# Shaping an antibody interface on a bacterial YCII-related protein

A glutamate sits at the end of a helix in the target, a bacterial YCII-related domain-containing protein, and the starting antibody Fv surrounded it with arginines. All structures and binding changes described here were computed from predicted interfaces, not measured.

Target sequence: MEYYILKYKPISTYLEERGKYRNEHLKLAEIAAEDGSLVLGGAMEDPADEALLVFRAESKEAVKSFAENDPYVQNGLIEKWEVRKWNVVIGSCFDG

Starting design: VH: EVTLKESGPALVKPTQTLTLTCTFSGFSLATEPGRFGWIRQPPGKALEWLANINWKDRKRYNPSLKNRLTISKDTSKNQVVLTMTNMDPVDTATYYCARSEMEAPSVWGQGTMVTVSS VL: DIQMTQSPSSLSASVGDRVTITCLASEDVYNFLAWYQQKPGKAPKLLIYAANVLRSGVPSRFSGSGSGTDYTLTISSLQPEDFATYYCQQGGKKSTTFGGGTKVEIK

Structure prediction before any mutation:
Amino acid sequence: MEYYILKYKPISTYLEERGKYRNEHLKLAEIAAEDGSLVLGGAMEDPADEALLVFRAESKEAVKSFAENDPYVQNGLIEKWEVRKWNVVIGSCFDG
Amino acid sequence: EVTLKESGPALVKPTQTLTLTCTFSGFSLATEPGRFGWIRQPPGKALEWLANINWKDRKRYNPSLKNRLTISKDTSKNQVVLTMTNMDPVDTATYYCARSEMEAPSVWGQGTMVTVSS
Amino acid sequence: DIQMTQSPSSLSASVGDRVTITCLASEDVYNFLAWYQQKPGKAPKLLIYAANVLRSGVPSRFSGSGSGTDYTLTISSLQPEDFATYYCQQGGKKSTTFGGGTKVEIK
């Protein structure tokens, strides 16, 4: 198991448009969170121009699959997204 | 590397309660996220999910067996425990424990055969 | 209550054949769909999860596809070691459901 960052760049109208897809988006995120795959997820504030989702997964492909099946991505609310492996060395949720 | 080992009785009489224990090695139930569960397979038949529990003690049960199943963790022993009441010969099966990733059981124990007969 | 219909229930094929197994869910499973291989006397082995993600160490001749309710496992060139029973499994609901299995026999 390795750590990955999924970074979203939302469109400028994201906060106005997300309501239609938010229930399904949160449902997918909760499923991934319940087995520990999604560690943390959230959007920046002022502006909400970036979101970070921290994953613990076997591979980068598992995280890409989450993004590809996210209703936010499928419905054009995310301008671009990227997955990078994150070499975690320290943190209160990290046991080494 | 993570390994799982099932333990429990090989033979149970009808109406008795079955208790199965899954012991984890290479993984800490106390400190590491995950979802852990039980799946059974009657001889020559398909796989059937029974229950699972996550690291925060949120539990899910197969609806057709819900009244007969209890799943729990004992983090001090690094174990997940399944209890199944009112055993019947149709419950004869190999019982597996597994750890899931992205809602897929990914690491499986070798399984333990449980026979229910008089 | 989700039902998973897996087809065919069995098939015979030759080494080198392309083999396709399908799994139909009664409801959308949001691509939380996995495929397993099981050989007699052994625990199931995860091949593919999240519909199309190949598990580390699984040969590239295995692939998964589909979305919504319709999913497919493909073996692009069947090998002698692929003789086994295959199961699909959904995890996109509050329950976990396995398909009925597909026995692949080599001619």

Numbering is sequential along each chain and follows no antibody scheme. Binder residues are marked VH or VL; unmarked residues belong to the target.

That glutamate, Glu34, formed salt bridges with VH Arg35, VH Arg58 and VH Arg60. CDR-H3 lay against the loops bearing Asp35 and Glu58, while VL covered the neighbouring helices.

## CDR-H1 and the helix around Ile31

The first variant combined VH Pro33→Asn, VL Phe32→Tyr and VL Gly92→Asn, and the model predicted impaired binding. In the starting design, VL Phe32 in CDR-L1 rested against Leu28 and Ile31, while the other two residues only grazed the target. The variant could not be placed reliably, so no contacts explained the loss, and the starting design was kept.

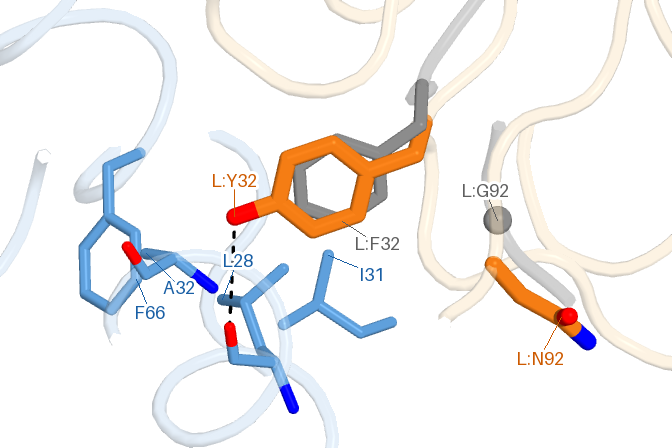
VL Phe32→Tyr and VL Gly92→Asn, with old side chains in gray, new ones in orange, and target Leu28, Ile31, Ala32 and Phe66 in blue. Here and below, any dashes link polar atoms that lie close in one sampled model; a bond that most other predictions lack is treated as absent in the text.

## The VH loops from Glu58 to Glu34

Swapping in VH Glu101→His, in CDR-H3, was predicted to make a far stronger binder. The glutamate had packed against Met1 and Glu58 and hydrogen-bonded to the Glu58 backbone, bringing like charges together. Histidine preserved the packing and the bond and also reached Ala57. Relief of repulsion and a closer fit probably explained the gain, and this became the best design so far.

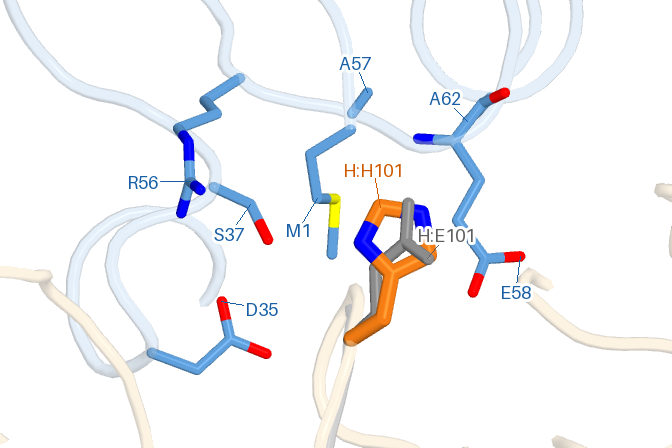
VH Glu101→His beside target Met1, Ala57 and Glu58.

The VH Asn54→His variant looked, in the model, like a far worse binder than the best design so far. This CDR-H2 asparagine had hydrogen-bonded to both the backbone and side chain of Glu34, whereas histidine merely brushed Ala33 and Glu34. Although VH Arg35 gained a bond to that backbone, the bulkier ring apparently could not reproduce the small amide's geometry. Asparagine stayed.

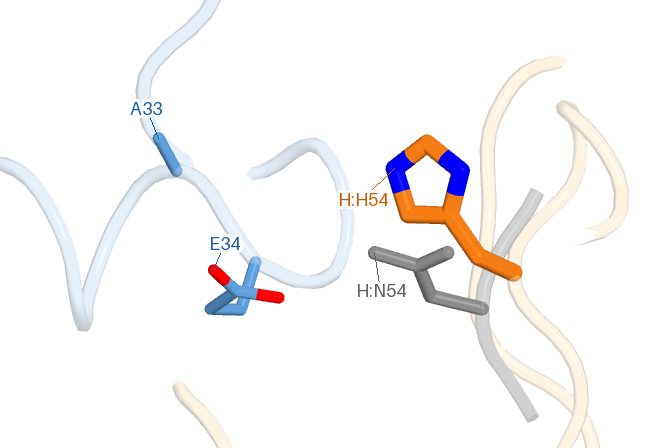
VH Asn54→His beside target Ala33 and Glu34.

For VH Pro33→Gly, in CDR-H1, the computed result was impaired binding. Proline had only skimmed Asp35, Gly36 and Arg56, and glycine skimmed just Asp35. Nearby contacts shifted: VH Gly34 gained a backbone bond and VH Met102 gained packing, but hydrogen bonds from VH Met102 to Ser37 and from VH Glu103 to the Asp35 backbone disappeared. Proline, whose rigidity may have held the loops in register, was retained.

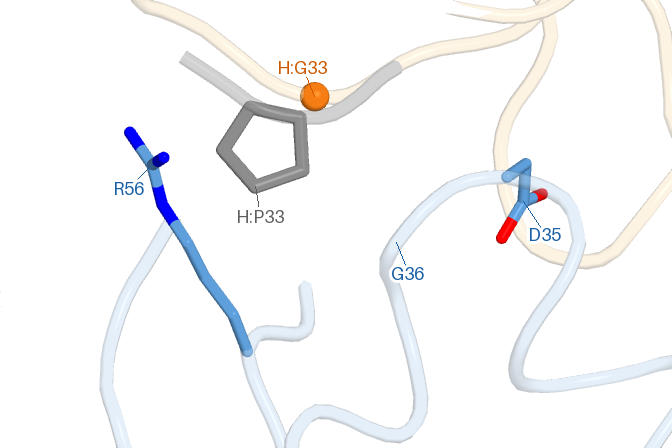
VH Pro33→Gly near target Asp35, Gly36 and Arg56.

Introducing VH Gly34→His, VH His101→Lys and VH Glu103→Val together left a weaker predicted binder. VH position 34 remained marginal to the interface. The lysine held on to Met1 but lost Ala57 and Glu58, and the valine gained Ala32 while giving up a hydrogen bond to the Asp35 backbone. No single edit could be blamed, and none was kept. Notably, a positive charge at VH position 101 did not produce a salt bridge with Glu58.

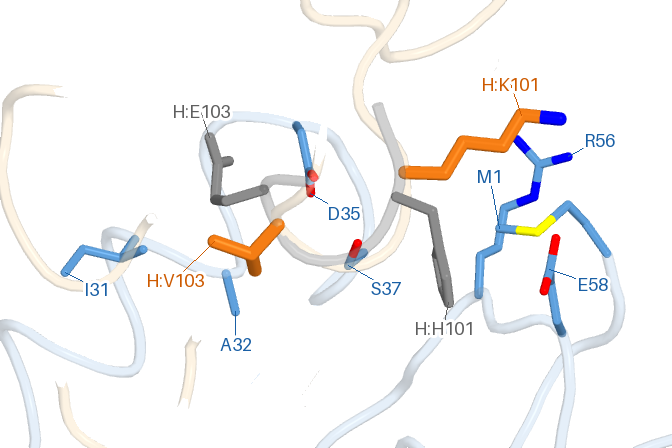
VH His101→Lys and VH Glu103→Val with target Met1, Ile31, Ala32, Asp35 and Glu58.

## The surface around Ala62

The VL Val53→Asn variant looked like a far worse binder in the prediction and was set aside. This CDR-L2 valine had nestled against Glu61 and Ala62, and with asparagine no dependable arrangement of the complex emerged. A polar amide may be a poor substitute at a small nonpolar contact, though there were no new contacts against which to check that idea.

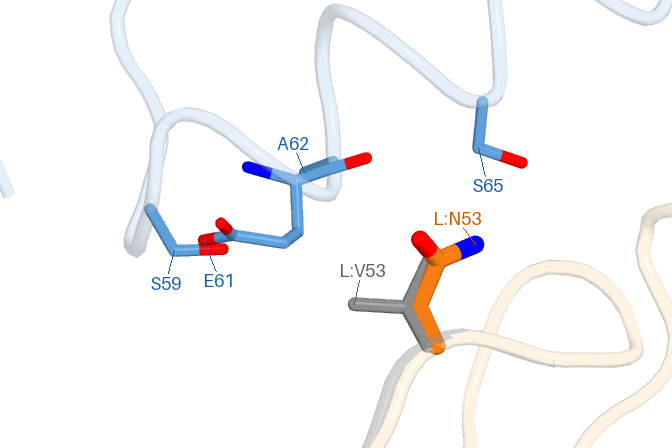
VL Val53→Asn, laid onto the earlier design's pose, near target Glu61, Ala62 and Ser65.

Model output for VH Met102→Phe, in CDR-H3, indicated improved binding. Both residues packed against Ser37 and used their backbone to hydrogen-bond with Asp35 and Ser37. Phenylalanine also reached Phe55 and Ala62, suggesting that its broad, rigid ring filled a hydrophobic patch better than flexible methionine. The edit joined VH His101 in the best design so far.

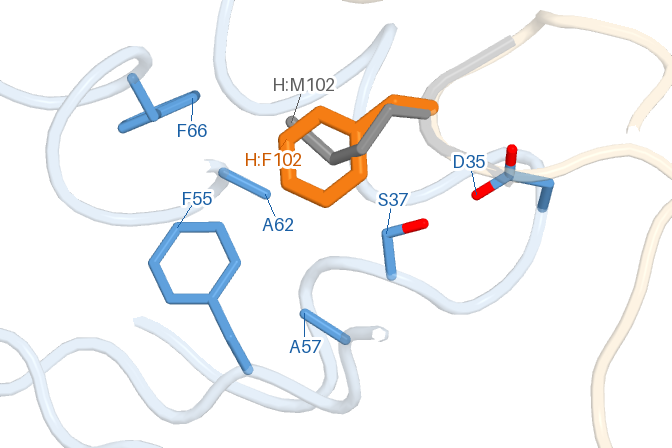
VH Met102→Phe among target Asp35, Ser37, Phe55 and Ala62.

## The helix end at Glu34 and Asp35

Swapping in VH Glu32→Asp, VH Arg35→Lys and VH Glu103→Gln gave a stronger predicted binder. In CDR-H1, the shorter aspartate lost the salt bridge to Arg56 and lay near the like-charged Asp95, while lysine maintained the bridge to Glu34. In CDR-H3, glutamine removed a negative charge beside Asp35. It kept its own backbone bond to that residue and traded a bond to the Asp35 backbone for bonds to Glu34 and the Ile31 backbone.

VH Arg58 and VH Arg60 also lost their bridges to Glu34, so the predicted gain came despite lost ion pairs. A neutral amide plausibly suited this acidic spot, but its contribution was never isolated. All three edits were carried forward.

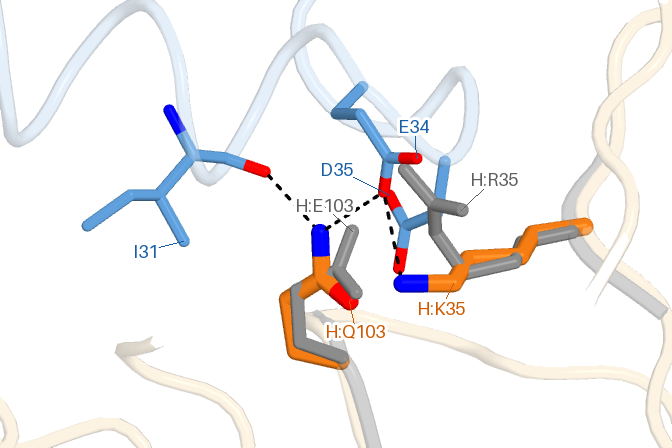
VH Glu103→Gln and VH Arg35→Lys with target Ile31, Glu34 and Asp35.

As modelled, the VH Trp55→Tyr variant looked like neither a better nor a worse binder than the best design so far. The CDR-H2 tryptophan had covered Asp35 and Gly36. Tyrosine kept the Gly36 contact and hydrogen-bonded to the Ala33 backbone, while VL Tyr30 lost a bond to Lys27. Gains and losses may have cancelled, and tryptophan stayed.

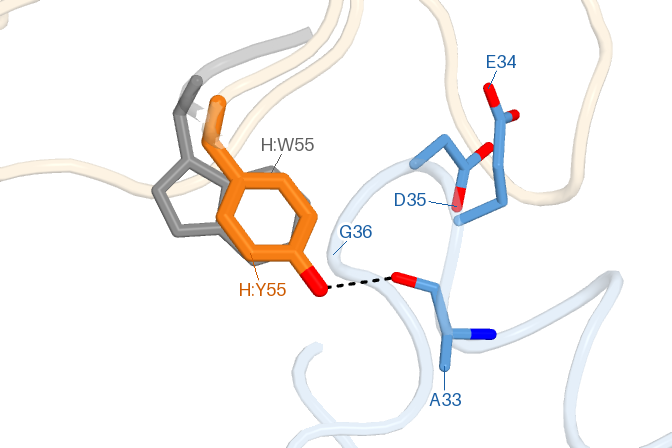
VH Trp55→Tyr beside target Ala33, Glu34, Asp35 and Gly36.

For VH Asn54→Glu, the model returned impaired binding. Glutamate pressed against Glu34 without asparagine's hydrogen bond to its backbone, and VH Lys35 and VH Gln103 each lost some packing. Exchanging a hydrogen-bond donor for an acid next to another acid was the likely cost, and the edit was dropped.

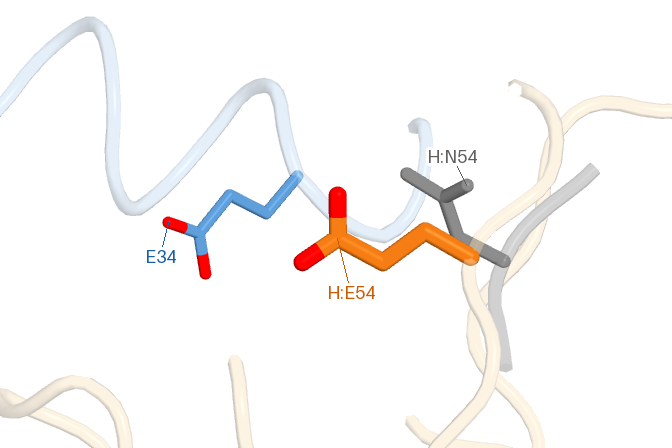
VH Asn54→Glu beside target Glu34.

Bringing in VH Phe36→Tyr, VH His101→Glu and VH Gln103→Ala was predicted to weaken the binder. Neither ring at VH position 36 made lasting contact with the target. The restored glutamate packed only against Met1, and alanine retained just the backbone bond to Asp35, which needs no particular side chain. The salt bridge to Glu34 passed from VH Lys35 to VH Arg60. Sparser CDR-H3 contacts offered a plausible explanation, though the edits were not separated. None was kept.

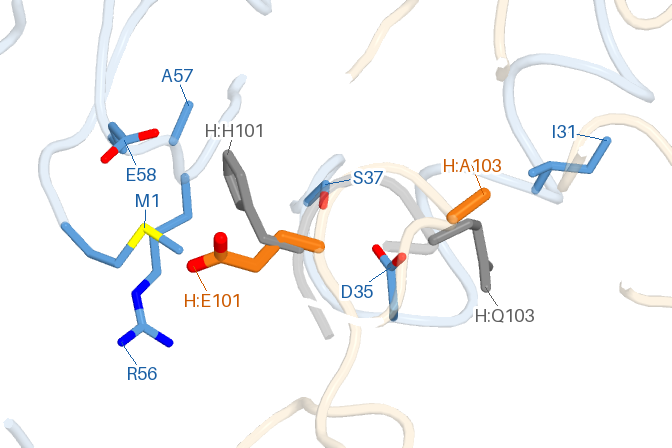
VH His101→Glu and VH Gln103→Ala with target Met1, Ile31, Asp35, Ala57 and Glu58.

The variant with VH Pro33→Ser, VH Asn54→Thr and VL Gly92→Leu looked like a worse binder in the model. Serine, like proline, only grazed Gly36 and Arg56. Threonine lost the bond to the Glu34 backbone, while leucine in CDR-L3 gained packing against Ile31. The outcome agreed with earlier losses at both VH positions but left the leucine's own effect unknown. The best design so far stood.

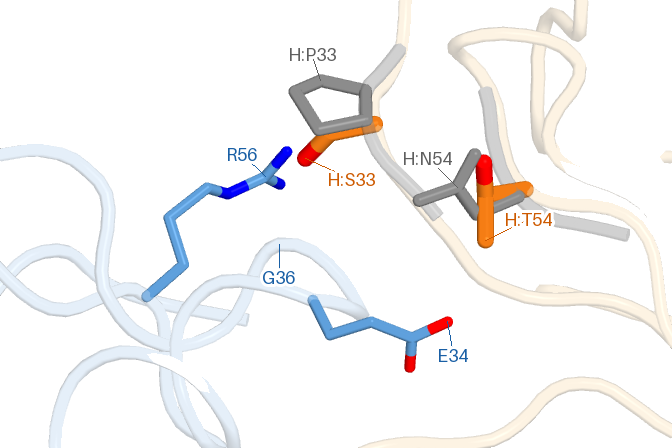
VH Pro33→Ser and VH Asn54→Thr near target Glu34, Gly36 and Arg56.

## The VL contacts and the CDR-H2 flank

Model output for VH Gly34→Ile, VL Tyr49→Phe and VL Ala50→Val showed essentially unaltered binding. Isoleucine made only glancing contact with Asp35 and Arg56, and phenylalanine, in the framework, leaned on Ala62 as tyrosine had. Valine lost alanine's backbone bond to Ser65, and VL Asn52 let go of that serine too. New contacts between VH Ser100 and Asp35 may have compensated. The edits were not adopted.

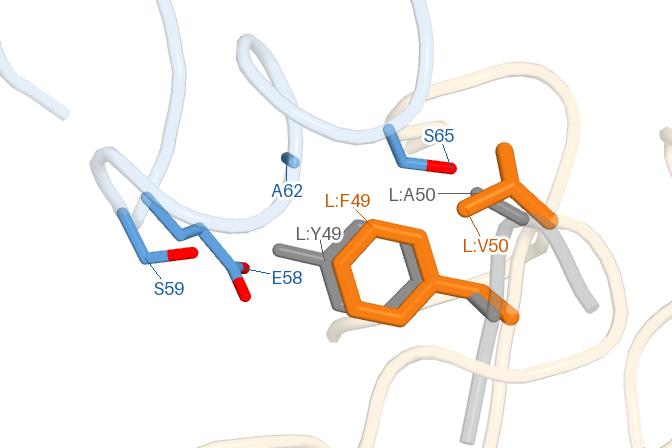
VL Tyr49→Phe and VL Ala50→Val near target Glu58, Ser59, Ala62 and Ser65.

Swapping in VH Arg58→Asn left a binder predicted to be about equally good. By this stage the CDR-H2 arginine scarcely reached Glu34, so there was probably little to lose when asparagine made no persistent contact. Elsewhere, VL Lys94 gained a salt bridge to Glu30 without evident benefit. Arginine remained.

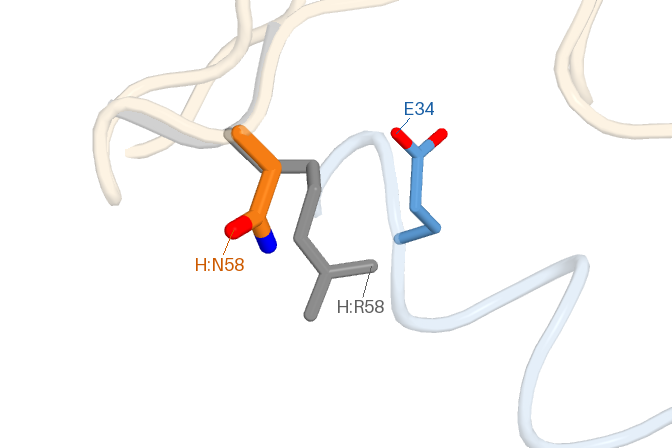
VH Arg58→Asn near target Glu34.

The VL Phe32→Val variant was computed to be a worse binder than the best design so far. Phenylalanine now spanned Ile31 and Ala32, whereas valine reached only Ile31; the bond from VL Asn52 to Ser65 also disappeared. The smaller side chain probably covered too little of this nonpolar helix face, and the ring was kept.

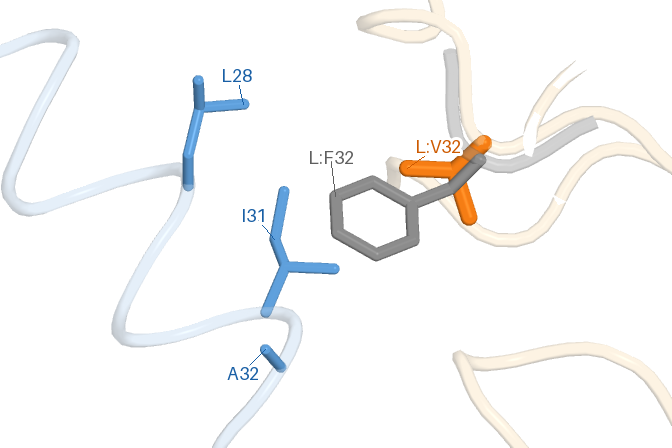
VL Phe32→Val against target Leu28, Ile31 and Ala32.

For VL Asn52→Ser, in CDR-L2, the model predicted about the same binding. Asparagine had hydrogen-bonded to Ser65, and the shorter serine made no stable contact. That bond apparently contributed little, as can happen when water is an equally good partner. The edit was not carried forward.

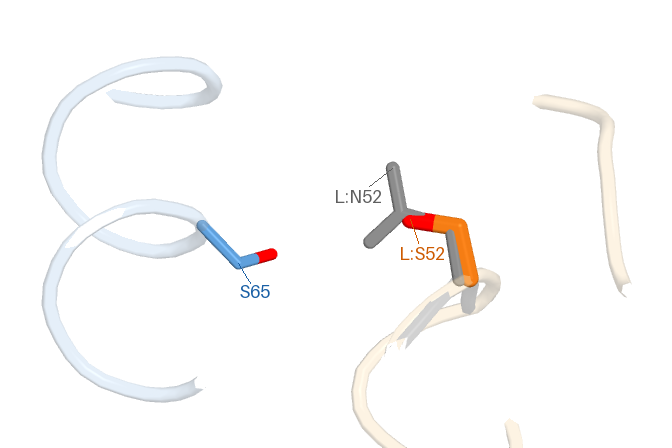
VL Asn52→Ser near target Ser65.

Introducing VH Trp55→His was expected to leave a similarly good binder. Tryptophan's packing against Asp35 and Gly36 gave way to faint contacts from Ala33 through Gly36. Together with the tyrosine variant, this suggested that the large ring was dispensable, although the design retained it.

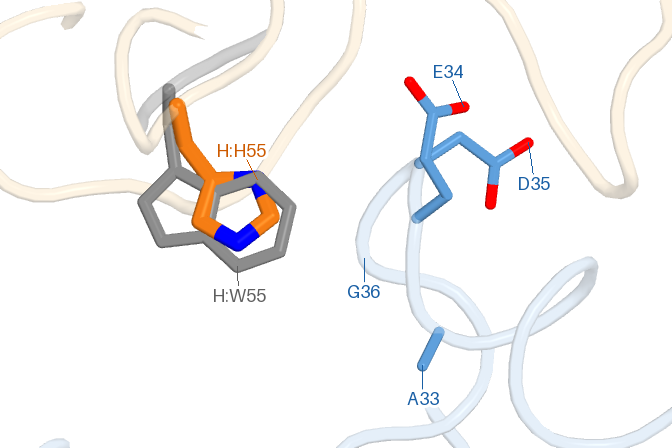
VH Trp55→His beside target Ala33, Glu34, Asp35 and Gly36.

## The whole interface

The best design overall carried VH Glu32→Asp, VH Arg35→Lys, VH Glu101→His, VH Met102→Phe and VH Glu103→Gln, with VL unchanged. It was predicted to bind far better than the start, through a confidently modelled interface.

Final design: VH: EVTLKESGPALVKPTQTLTLTCTFSGFSLATDPGKFGWIRQPPGKALEWLANINWKDRKRYNPSLKNRLTISKDTSKNQVVLTMTNMDPVDTATYYCARSHFQAPSVWGQGTMVTVSS VL: DIQMTQSPSSLSASVGDRVTITCLASEDVYNFLAWYQQKPGKAPKLLIYAANVLRSGVPSRFSGSGSGTDYTLTISSLQPEDFATYYCQQGGKKSTTFGGGTKVEIK

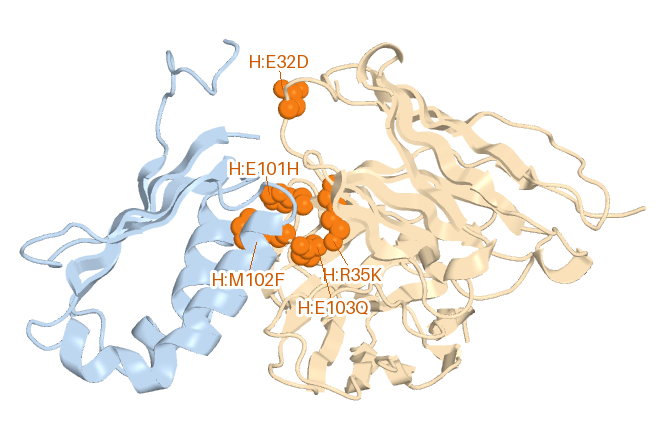
The final complex, with the target in pale blue, the binder in pale orange and the side chains that differ from the start as orange spheres.

The predictions favored a CDR-H3 that met the target's acidic loops without acids at its contact positions. That meant histidine at VH 101 against Met1, Ala57 and Glu58, and an aromatic ring at VH 102 reaching Phe55 and Ala62. Glutamine at VH 103 appeared to suit Glu34 and Asp35, though it was favored only as part of a combined edit.

Around this core, the predictions favored keeping VH Asn54 as a small hydrogen-bond donor to the Glu34 backbone, VH Pro33 as a likely loop brace, and the nonpolar VL Phe32 and VL Val53 against the helices. VH 55, VH 58 and VL 52 tolerated the replacements tried. The changes to avoid, by these predictions, were placing an acid beside Glu34 or Glu58, giving up the VH Asn54 bond, loosening CDR-H1, shrinking VL Phe32 and making VL Val53 polar.